Our target is a response regulator from an unclassified Variovorax, a protein of the family bacteria use to turn signals into responses, and the stretch we work with may be only one domain of it.

Target sequence: MNCVLVGDRHQGLGEGIRGLLESTFSAVVRVADAVSLVEGAARLQPEVVIVELALADGDLRRLVTALRGAAPSAKVLLLSAHDQSGVAALALDAGVDGFVLKRLIAGDLLAAIDALLAGDRYVSSGVVV

The binder is a helical miniprotein of 63 residues, and this is where it starts.

Starting binder: SEEEEEMKEEVKGMTPEEFAKLIKEIEKDEDSEEEKIVRILKYMRIFLQIHGGNAKVLIRIFQ

Predicted complex (target, then binder):
Amino acid sequence: MNCVLVGDRHQGLGEGIRGLLESTFSAVVRVADAVSLVEGAARLQPEVVIVELALADGDLRRLVTALRGAAPSAKVLLLSAHDQSGVAALALDAGVDGFVLKRLIAGDLLAAIDALLAGDRYVSSGVVV
Amino acid sequence: SEEEEEMKEEVKGMTPEEFAKLIKEIEKDEDSEEEKIVRILKYMRIFLQIHGGNAKVLIRIFQ
Repeated sequence: MNCVLVGDRHQGLGEGIRGLLESTFSAVVRVADAVSLVEGAARLQPEVVIVELALADGDLRRLVTALRGAAPSAKVLLLSAHDQSGVAALALDAGVDGFVLKRLIAGDLLAAIDALLAGDRYVSSGVVV
Repeated sequence: SEEEEEMKEEVKGMTPEEFAKLIKEIEKDEDSEEEKIVRILKYMRIFLQIHGGNAKVLIRIFQ
């Protein structure tokens, strides 16, 4: 069953992502905090977990490790407002499968999901890794 | 909603190239980044629905 789990604190963004993906996936579930995200991953075993960087509260590696434990087969896609040098590199080092800049969401979100499901990595262009 | 009906009418009949130009114009607006992203996601959903839910059309547009 094709399920996507979305974690972000911004109701408008999260609802927008959910609305876009509902035509493609059987279930799209949104949560607004890291505890709910890990619990949701364990319960739903989603194919993709889309998480906004802010949910990690400064400890992305801990969050990714928890998600891997909860849903070992899930692909982890990080959304970030930060295109600063090193942020994408830290995210990839923490174990995410993909990194998308929110300002490039139109061109990158669906492409990233498609790439991740195909077993490829995805990083928004113009980001230093 | 009334806004979504206006969006549907606006997008109806657009080619993928015309839609890409619409998105690029929204990205340039002076609105906050969050407002622009939310609006972009709505347009993308509507365009996808008009094209039968085929996400590859959207992916190809922006490559």

Every structure and every verdict you hear today comes out of a computer prediction; nothing has been measured at the bench.

The site is a groove between two target helices. One runs from Gly12 to Thr24, the other from Ile105 to Asp114. Leucines, isoleucines, alanines and glycines make most of it greasy, while His10, Lys102 and Arg103 sit in loops at its edge, and Asp114 adds a negative charge at the far end. In the starting model, binder helix 3 lays Ile37, Val38, Ile40, Leu41, Met44 and Arg45 into the groove. Binder helix 4 adds Leu58, Ile59 and Phe62, plus Lys56, which forms a salt bridge with target Asp114.

We begin with F62L, in binder helix 4. The predicted effect is positive, and Leu62 joins the current lead. Phe62 touches target Ala106 and Gly107; Leu62 keeps only Ala106. Elsewhere, binder Glu33 now meets target Arg103, and Gln63 hydrogen-bonds to Tyr122. Perhaps a smaller greasy side chain simply suits the small Ala106 better.

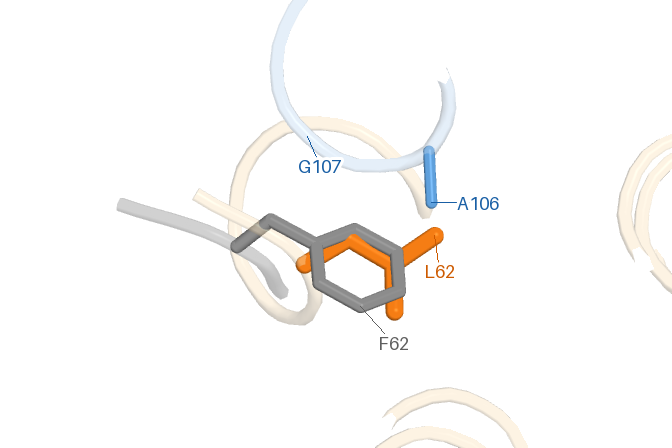
F62L, with the old side chain in gray, the new one in orange and target Ala106 and Gly107 in blue. Here and below, any dashes link polar atoms that lie close in one sampled model; the text counts only contacts that most of the models share.

The next variant is E27M + E33P + L41F + I59A. The modelled interface deteriorates badly, and the lead stands. In the lead, Glu27 sits at the margin near Arg103 and Ala106, Glu33 hydrogen-bonds to the backbone of Arg103, Leu41 fills in against Gly16, Ile17 and Ile105, and Ile59 covers Leu110, Ala111 and Asp114. With all four mutations the prediction no longer settles on a placement, so there are no new contacts to read. Ala59 is probably too small to cover Leu110, but we can't separate its share from the others'.

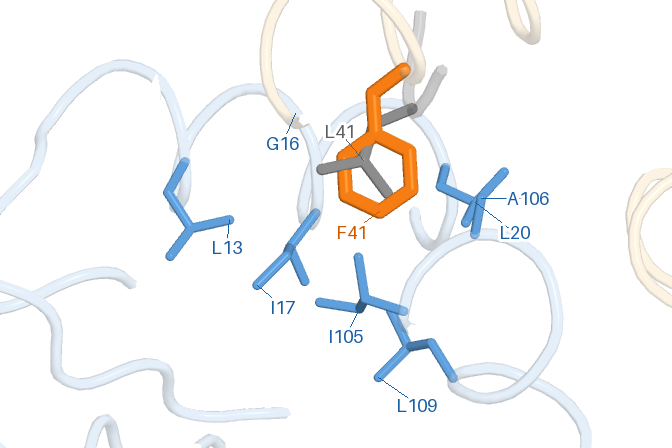
L41F beside target Gly16, Ile17, Leu20 and Ile105.

Now I37A + L48N + A55L + I59F. This one scores below the current lead, which stays unchanged. In helix 3, Ala37 keeps Ile105 but loses Lys102, and Asn48 only grazes Ser23, where Leu48 also reaches Leu20. In helix 4, Leu55 gains a broad greasy contact with Leu20, Leu21, Thr24 and Leu110, while Phe59 gives up Asp114. Glu34 picks up a salt bridge with target Lys102 but also lies near the like charge of target Glu52. Val38 gains Leu13, Met44 loses Leu110, and Gln63 loses its hydrogen bond to Tyr122. One possible cost is the polar Asn48 next to a greasy Leu20, though four mutations share the blame.

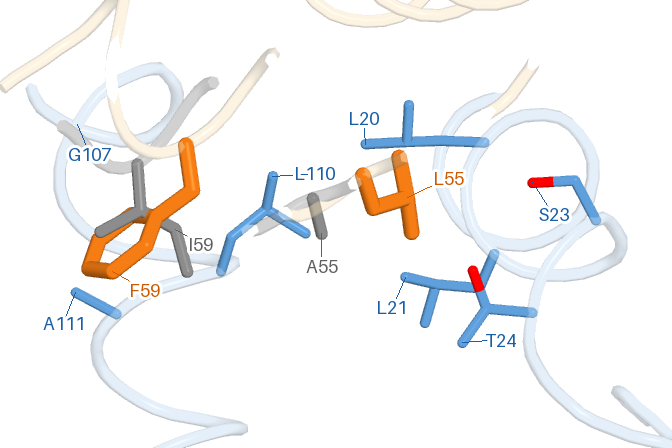
I59F and A55L near target Leu20, Leu21, Thr24, Leu110 and Ala111.

E33I comes alone, at helix 3's loop-facing end. The predicted effect is neutral, so the lead keeps Glu33. The hydrogen bond to the backbone of Arg103 goes; Ile33 still touches Arg103 and adds Lys102, and Ala55 gains contact with Leu110. The greasy contact may roughly repay the lost polar one.

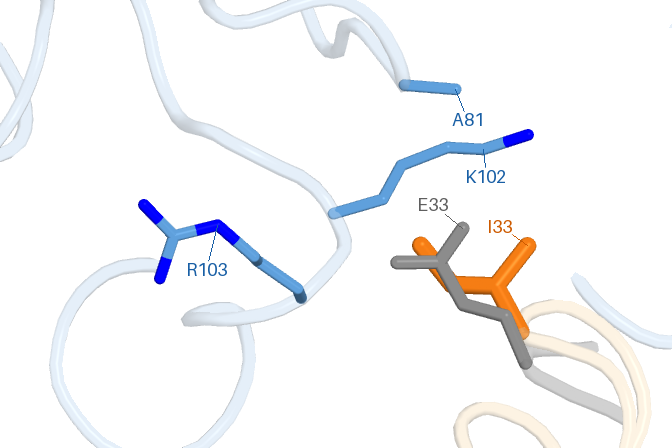
E33I beside target Ala81, Lys102 and Arg103.

Next, I23L + M44E. The modelled interface deteriorates sharply, and neither mutation is kept. Leu23, in helix 2, makes fuller contact with Ala106 than Ile23 does. Glu44, in helix 3, holds Ala106 but loses Leu20 and Leu110. Leu62 shifts from Ala106 to Gly107, and Gln63 loses Tyr122. A negative charge is likely a poor replacement for methionine between two leucines.

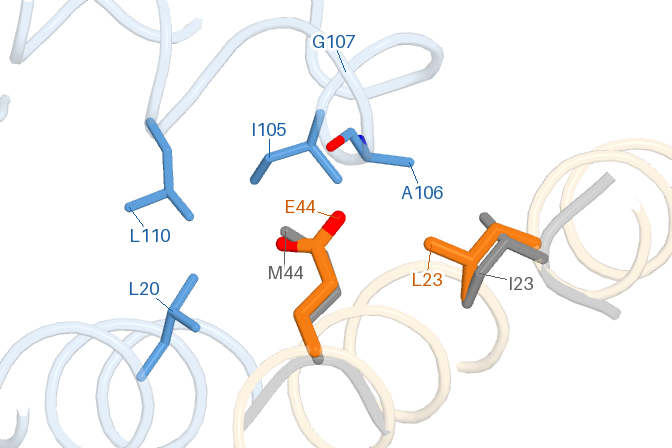
M44E and I23L around target Leu20, Ala106, Gly107 and Leu110.

I23A + I59L looks gentle on paper, yet it scores far below the current lead, which is retained. Ala23 stays at the edge of Ala106, as Ile23 does. Leu59 touches the same Leu110, Ala111 and Asp114 as Ile59. What disappears is Glu33's packing against Arg103 and Gln63's hydrogen bond to Tyr122. Those losses seem too small to explain so large a drop, so the cause stays open.

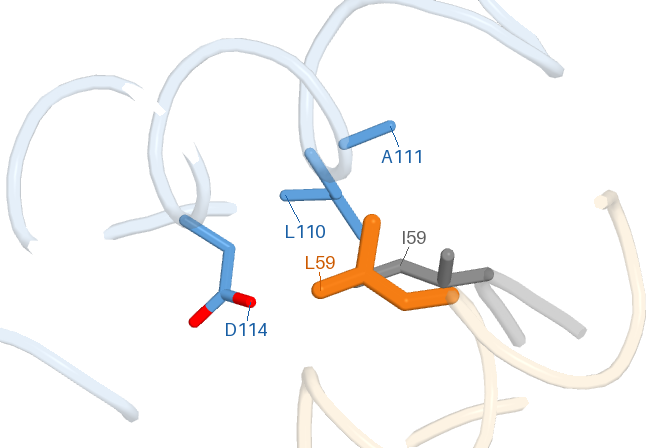
I59L against target Leu110, Ala111 and Asp114.

Then I37N + G53I. The predicted effect is positive, and both mutations enter the current lead. In helix 3, Ile37 touches Lys102 and Ile105; Asn37 keeps Ile105 and hydrogen-bonds to the backbone of Lys102. Ile53, in a loop, touches nothing on the target, just like Gly53. Glu33 now reaches Lys102 as well, and Gln63 hydrogen-bonds to the backbone of Gly107. A polar side chain plausibly suits the exposed backbone at Lys102, but the pair is never split, so Ile53 may contribute too.

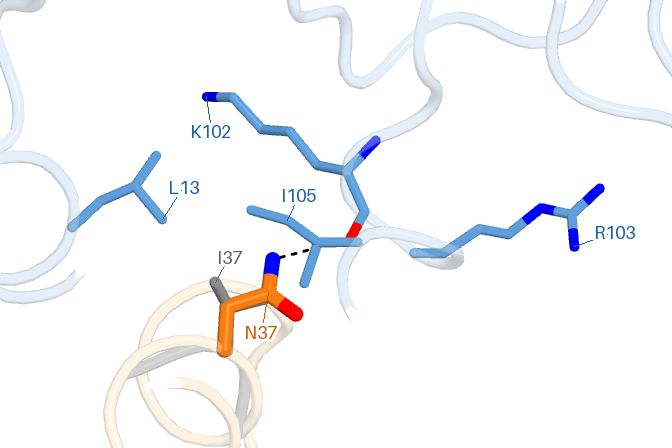
I37N near target Leu13, Lys102, Arg103 and Ile105.

I40E + R45I + A55G + L58A follows. The modelled interface deteriorates drastically, and the lead is untouched. Before the change, Ile40 rests on Ala106, Arg45 lies along Gly19 and Leu20, Ala55 skims Thr24 and Leu110, and Leu58 covers Leu110. Afterwards the binder has no reliable placement. A charged Glu40 in a greasy spot is a likely contributor, though not an isolated one.

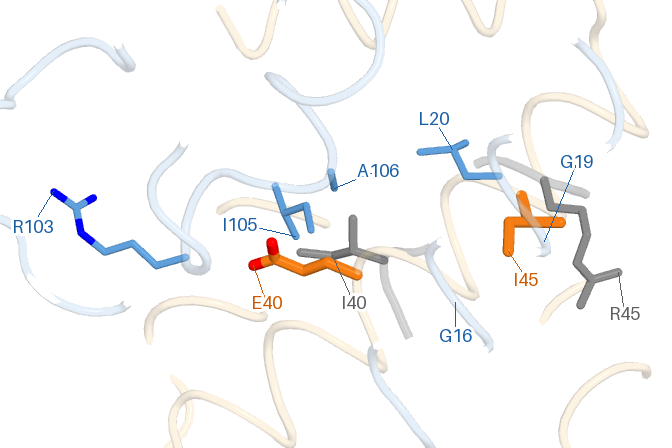
R45I and I40E beside target Gly19, Leu20, Ile105 and Ala106.

E35R reverses a charge in helix 3. It scores level with the current lead, and Glu35 stays. Neither Glu35 nor Arg35 touches the target, so the new charge probably has little there to act on.

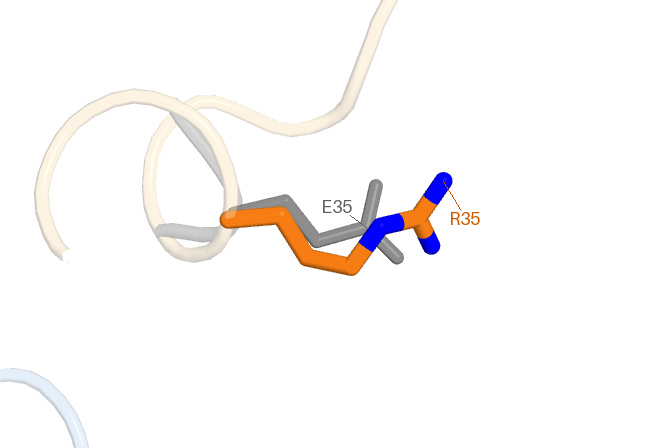
E35R, with no target residue close enough to be drawn.

Next door comes E33L + E34Q. The predicted effect is again neutral, and the lead doesn't change. Leu33 keeps Lys102 and Arg103 but drops the hydrogen bond to Arg103's backbone. Gln34 still touches target His10, as Glu34 does. Glutamine is nearly the size of glutamate, which may be why that contact survives.

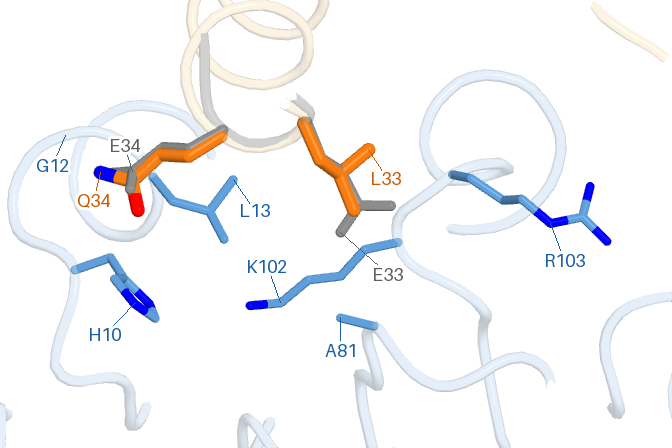
E33L and E34Q near target His10, Leu13, Lys102 and Arg103.

Now E27Q + E33F + L48E + L62F. This variant scores far below the current lead, and none of it carries forward. Gln27 stays marginal near Arg103 and Ala106. Phe33 loses the target entirely, where Glu33 reaches both Lys102 and Arg103. Glu48 gains a hydrogen bond to Ser23, and Phe62 touches Gly107 again along with Ala106. Meanwhile Met44 loses Leu110, Lys56 loses its salt bridge with Asp114, and Gln63 loses the Gly107 backbone. Phe33 may be too bulky for its place, but the damage is spread across the interface.

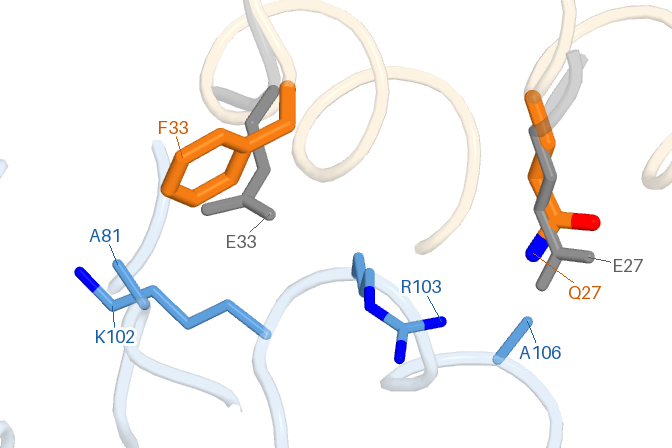
E33F and E27Q near target Lys102, Arg103 and Ala106.

I23K + N37Y + V38A + L62W is another foursome. The modelled interface deteriorates severely, and the lead holds. Lys23 remains marginal at Ala106. Tyr37 hydrogen-bonds to the backbone of Arg103 instead of Lys102, and touches Arg103 and Ile105. Ala38 keeps Gly12 and adds Leu13; Trp62 covers Ala106 and Gly107; Leu41 gains Ala106. Glu34 forms a salt bridge with Lys102 but sits near target Glu52, a like charge. Glu33 loses all its contacts with Lys102 and Arg103, possibly crowded out by the larger Tyr37.

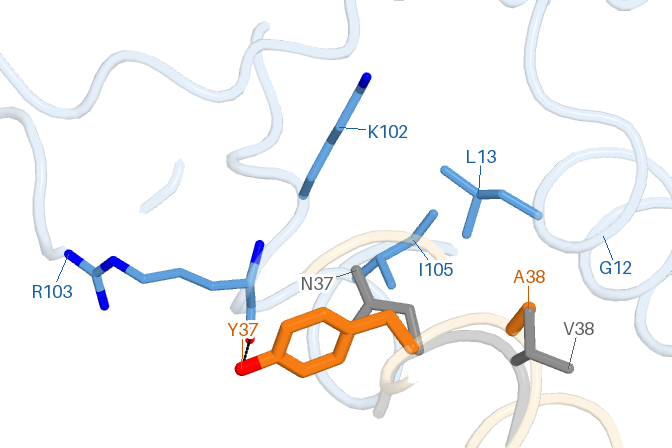
N37Y and V38A beside target Gly12, Leu13, Lys102, Arg103 and Ile105.

Consider M44E + L58E. The predicted effect is strongly negative, so Met44 and Leu58 remain. In the lead, Met44 covers Leu20, Ala106 and Leu110, and Leu58 also meets Leu110. With both mutations, no dependable placement survives. Two negative charges brought to one greasy leucine are a plausible cause.

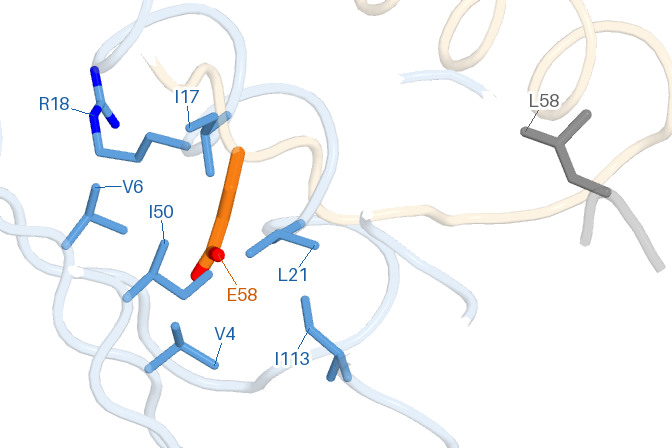
L58E laid onto the earlier design's pose, near target Val4, Ile17, Leu21 and Ile113.

E34I + I40D changes two helix 3 positions. It scores far below the current lead, which keeps Glu34 and Ile40. Glu34 touches His10 and Ile40 touches Ala106 beforehand; afterwards the prediction can't place the binder with any certainty. The charge of Asp40 probably sits badly against Ala106, but Ile34 may matter too.

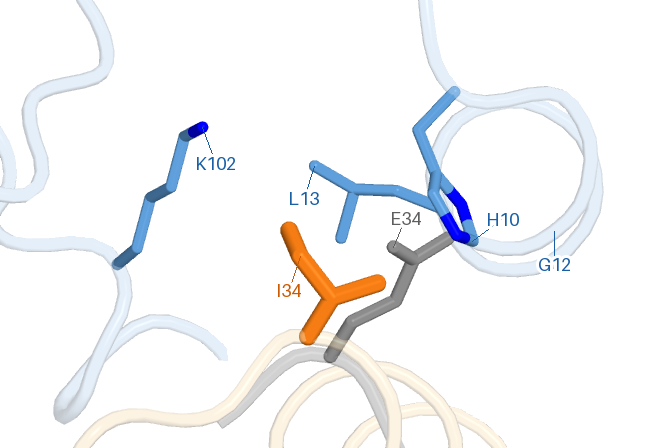
E34I near target His10, Gly12, Leu13 and Lys102.

R45M stands alone. The modelled interface deteriorates, and Arg45 is retained. Met45 touches the same Gly19 and Leu20, and Lys56 even adds packing against Asp114, so the contacts don't account for the decline. The lost positive charge is one candidate.

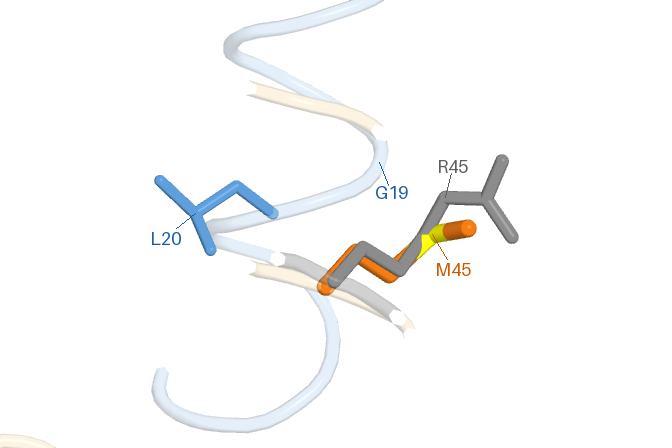
R45M against target Gly19 and Leu20.

At the binder's very end, Q63F. The predicted effect is negative, and Gln63 stays in the lead. Gln63 hydrogen-bonds to Tyr122 and to the backbone of Gly107. Phe63 gives up both for contact with Ala111 and Tyr122. Greasy contact probably doesn't repay the lost hydrogen bonds here.

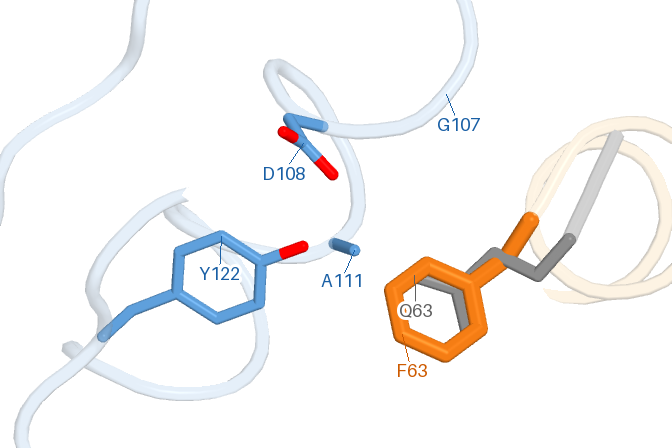
Q63F near target Gly107, Ala111 and Tyr122.

E27I + V38A + I40L + L41H brings us back mostly to helix 3. The modelled interface deteriorates heavily, and the lead stands. Glu27 is marginal to begin with, but Val38 sits on Gly12, Ile40 on Ala106, and Leu41 on Gly16, Ile17 and Ile105. Again the binder loses any trustworthy placement. The more polar His41 likely fits poorly between two isoleucines, though its effect isn't isolated.

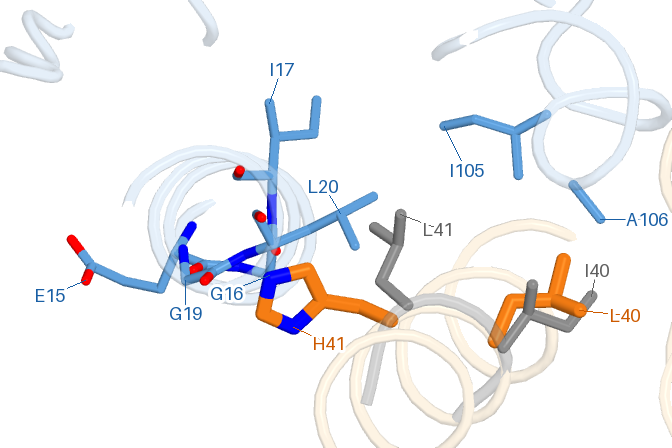
L41H and I40L laid onto the earlier design's pose, near target Gly16, Ile17, Ile105 and Ala106.

And now D29S + D31E + L48M + A55M. This variant scores above the current lead, and all four mutations are adopted. Ser29 and Glu31, in a loop, touch nothing on the target, like the aspartates they replace. Met48 still only skims Leu20 and Ser23, adding Thr24. Met55 turns Ala55's light touch into firm contact with Leu110 and Asp114. Glu33 loses its packing on Arg103, and Gln63 its hydrogen bond to Gly107's backbone. The longer, greasy Met55 may explain the gain, but the four come together.

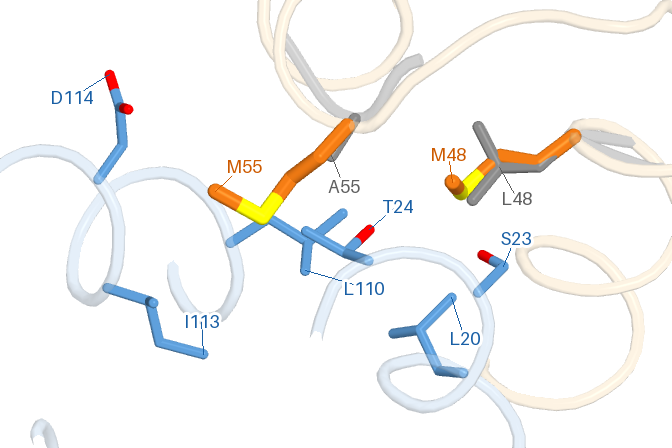
A55M and L48M near target Leu20, Ser23, Thr24, Leu110 and Asp114.

That leaves us with the best design overall, predicted to be far better than the start. It carries D29S + D31E + I37N + L48M + G53I + A55M + F62L.

Final binder: SEEEEEMKEEVKGMTPEEFAKLIKEIEKSEESEEEKNVRILKYMRIFMQIHGINMKVLIRILQ

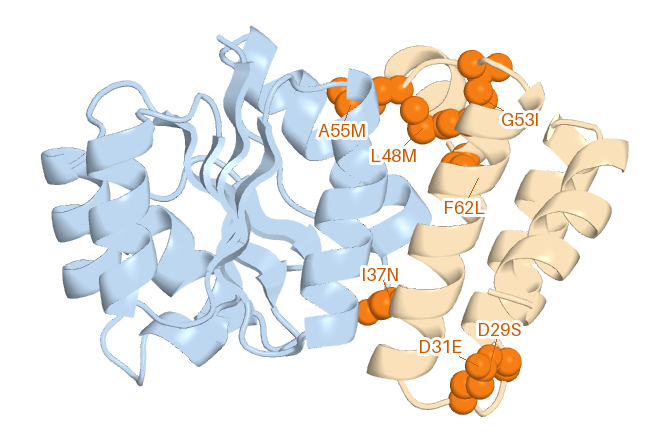
The whole final complex, target in pale blue and binder in pale orange, with the side chains that differ from the start as orange spheres.

So what does this target want from a binder? The predictions favor a greasy core: Ile40 on Ala106, Leu41 against Gly16, Ile17 and Ile105, and Met44 with Leu58 on Leu110. Every variant that puts an acid at 40, 44 or 58 does far worse, though always with other mutations alongside. Ile59 also looks worth keeping, since Ala, Phe and Leu all appear in losing combinations.

At the edge, the predictions favor side chains that can hydrogen-bond: Asn37 to the backbone of Lys102 and, more firmly, Gln63 over Phe. Position 33 is tolerant: Glu, Ile and Leu score alike, while Phe and Pro occur only in poor combinations. Arg45 is preferred to Met in a clean comparison, even if the contacts don't say why, and Lys56 offers a sensible partner for Asp114.

For size, favor Leu over Phe at 62, and consider Met at 55, with the caution that its benefit is never isolated. Above all, avoid placing negative charge in the greasy groove, and don't assume that more contact means a better prediction: several losing variants gain contacts too.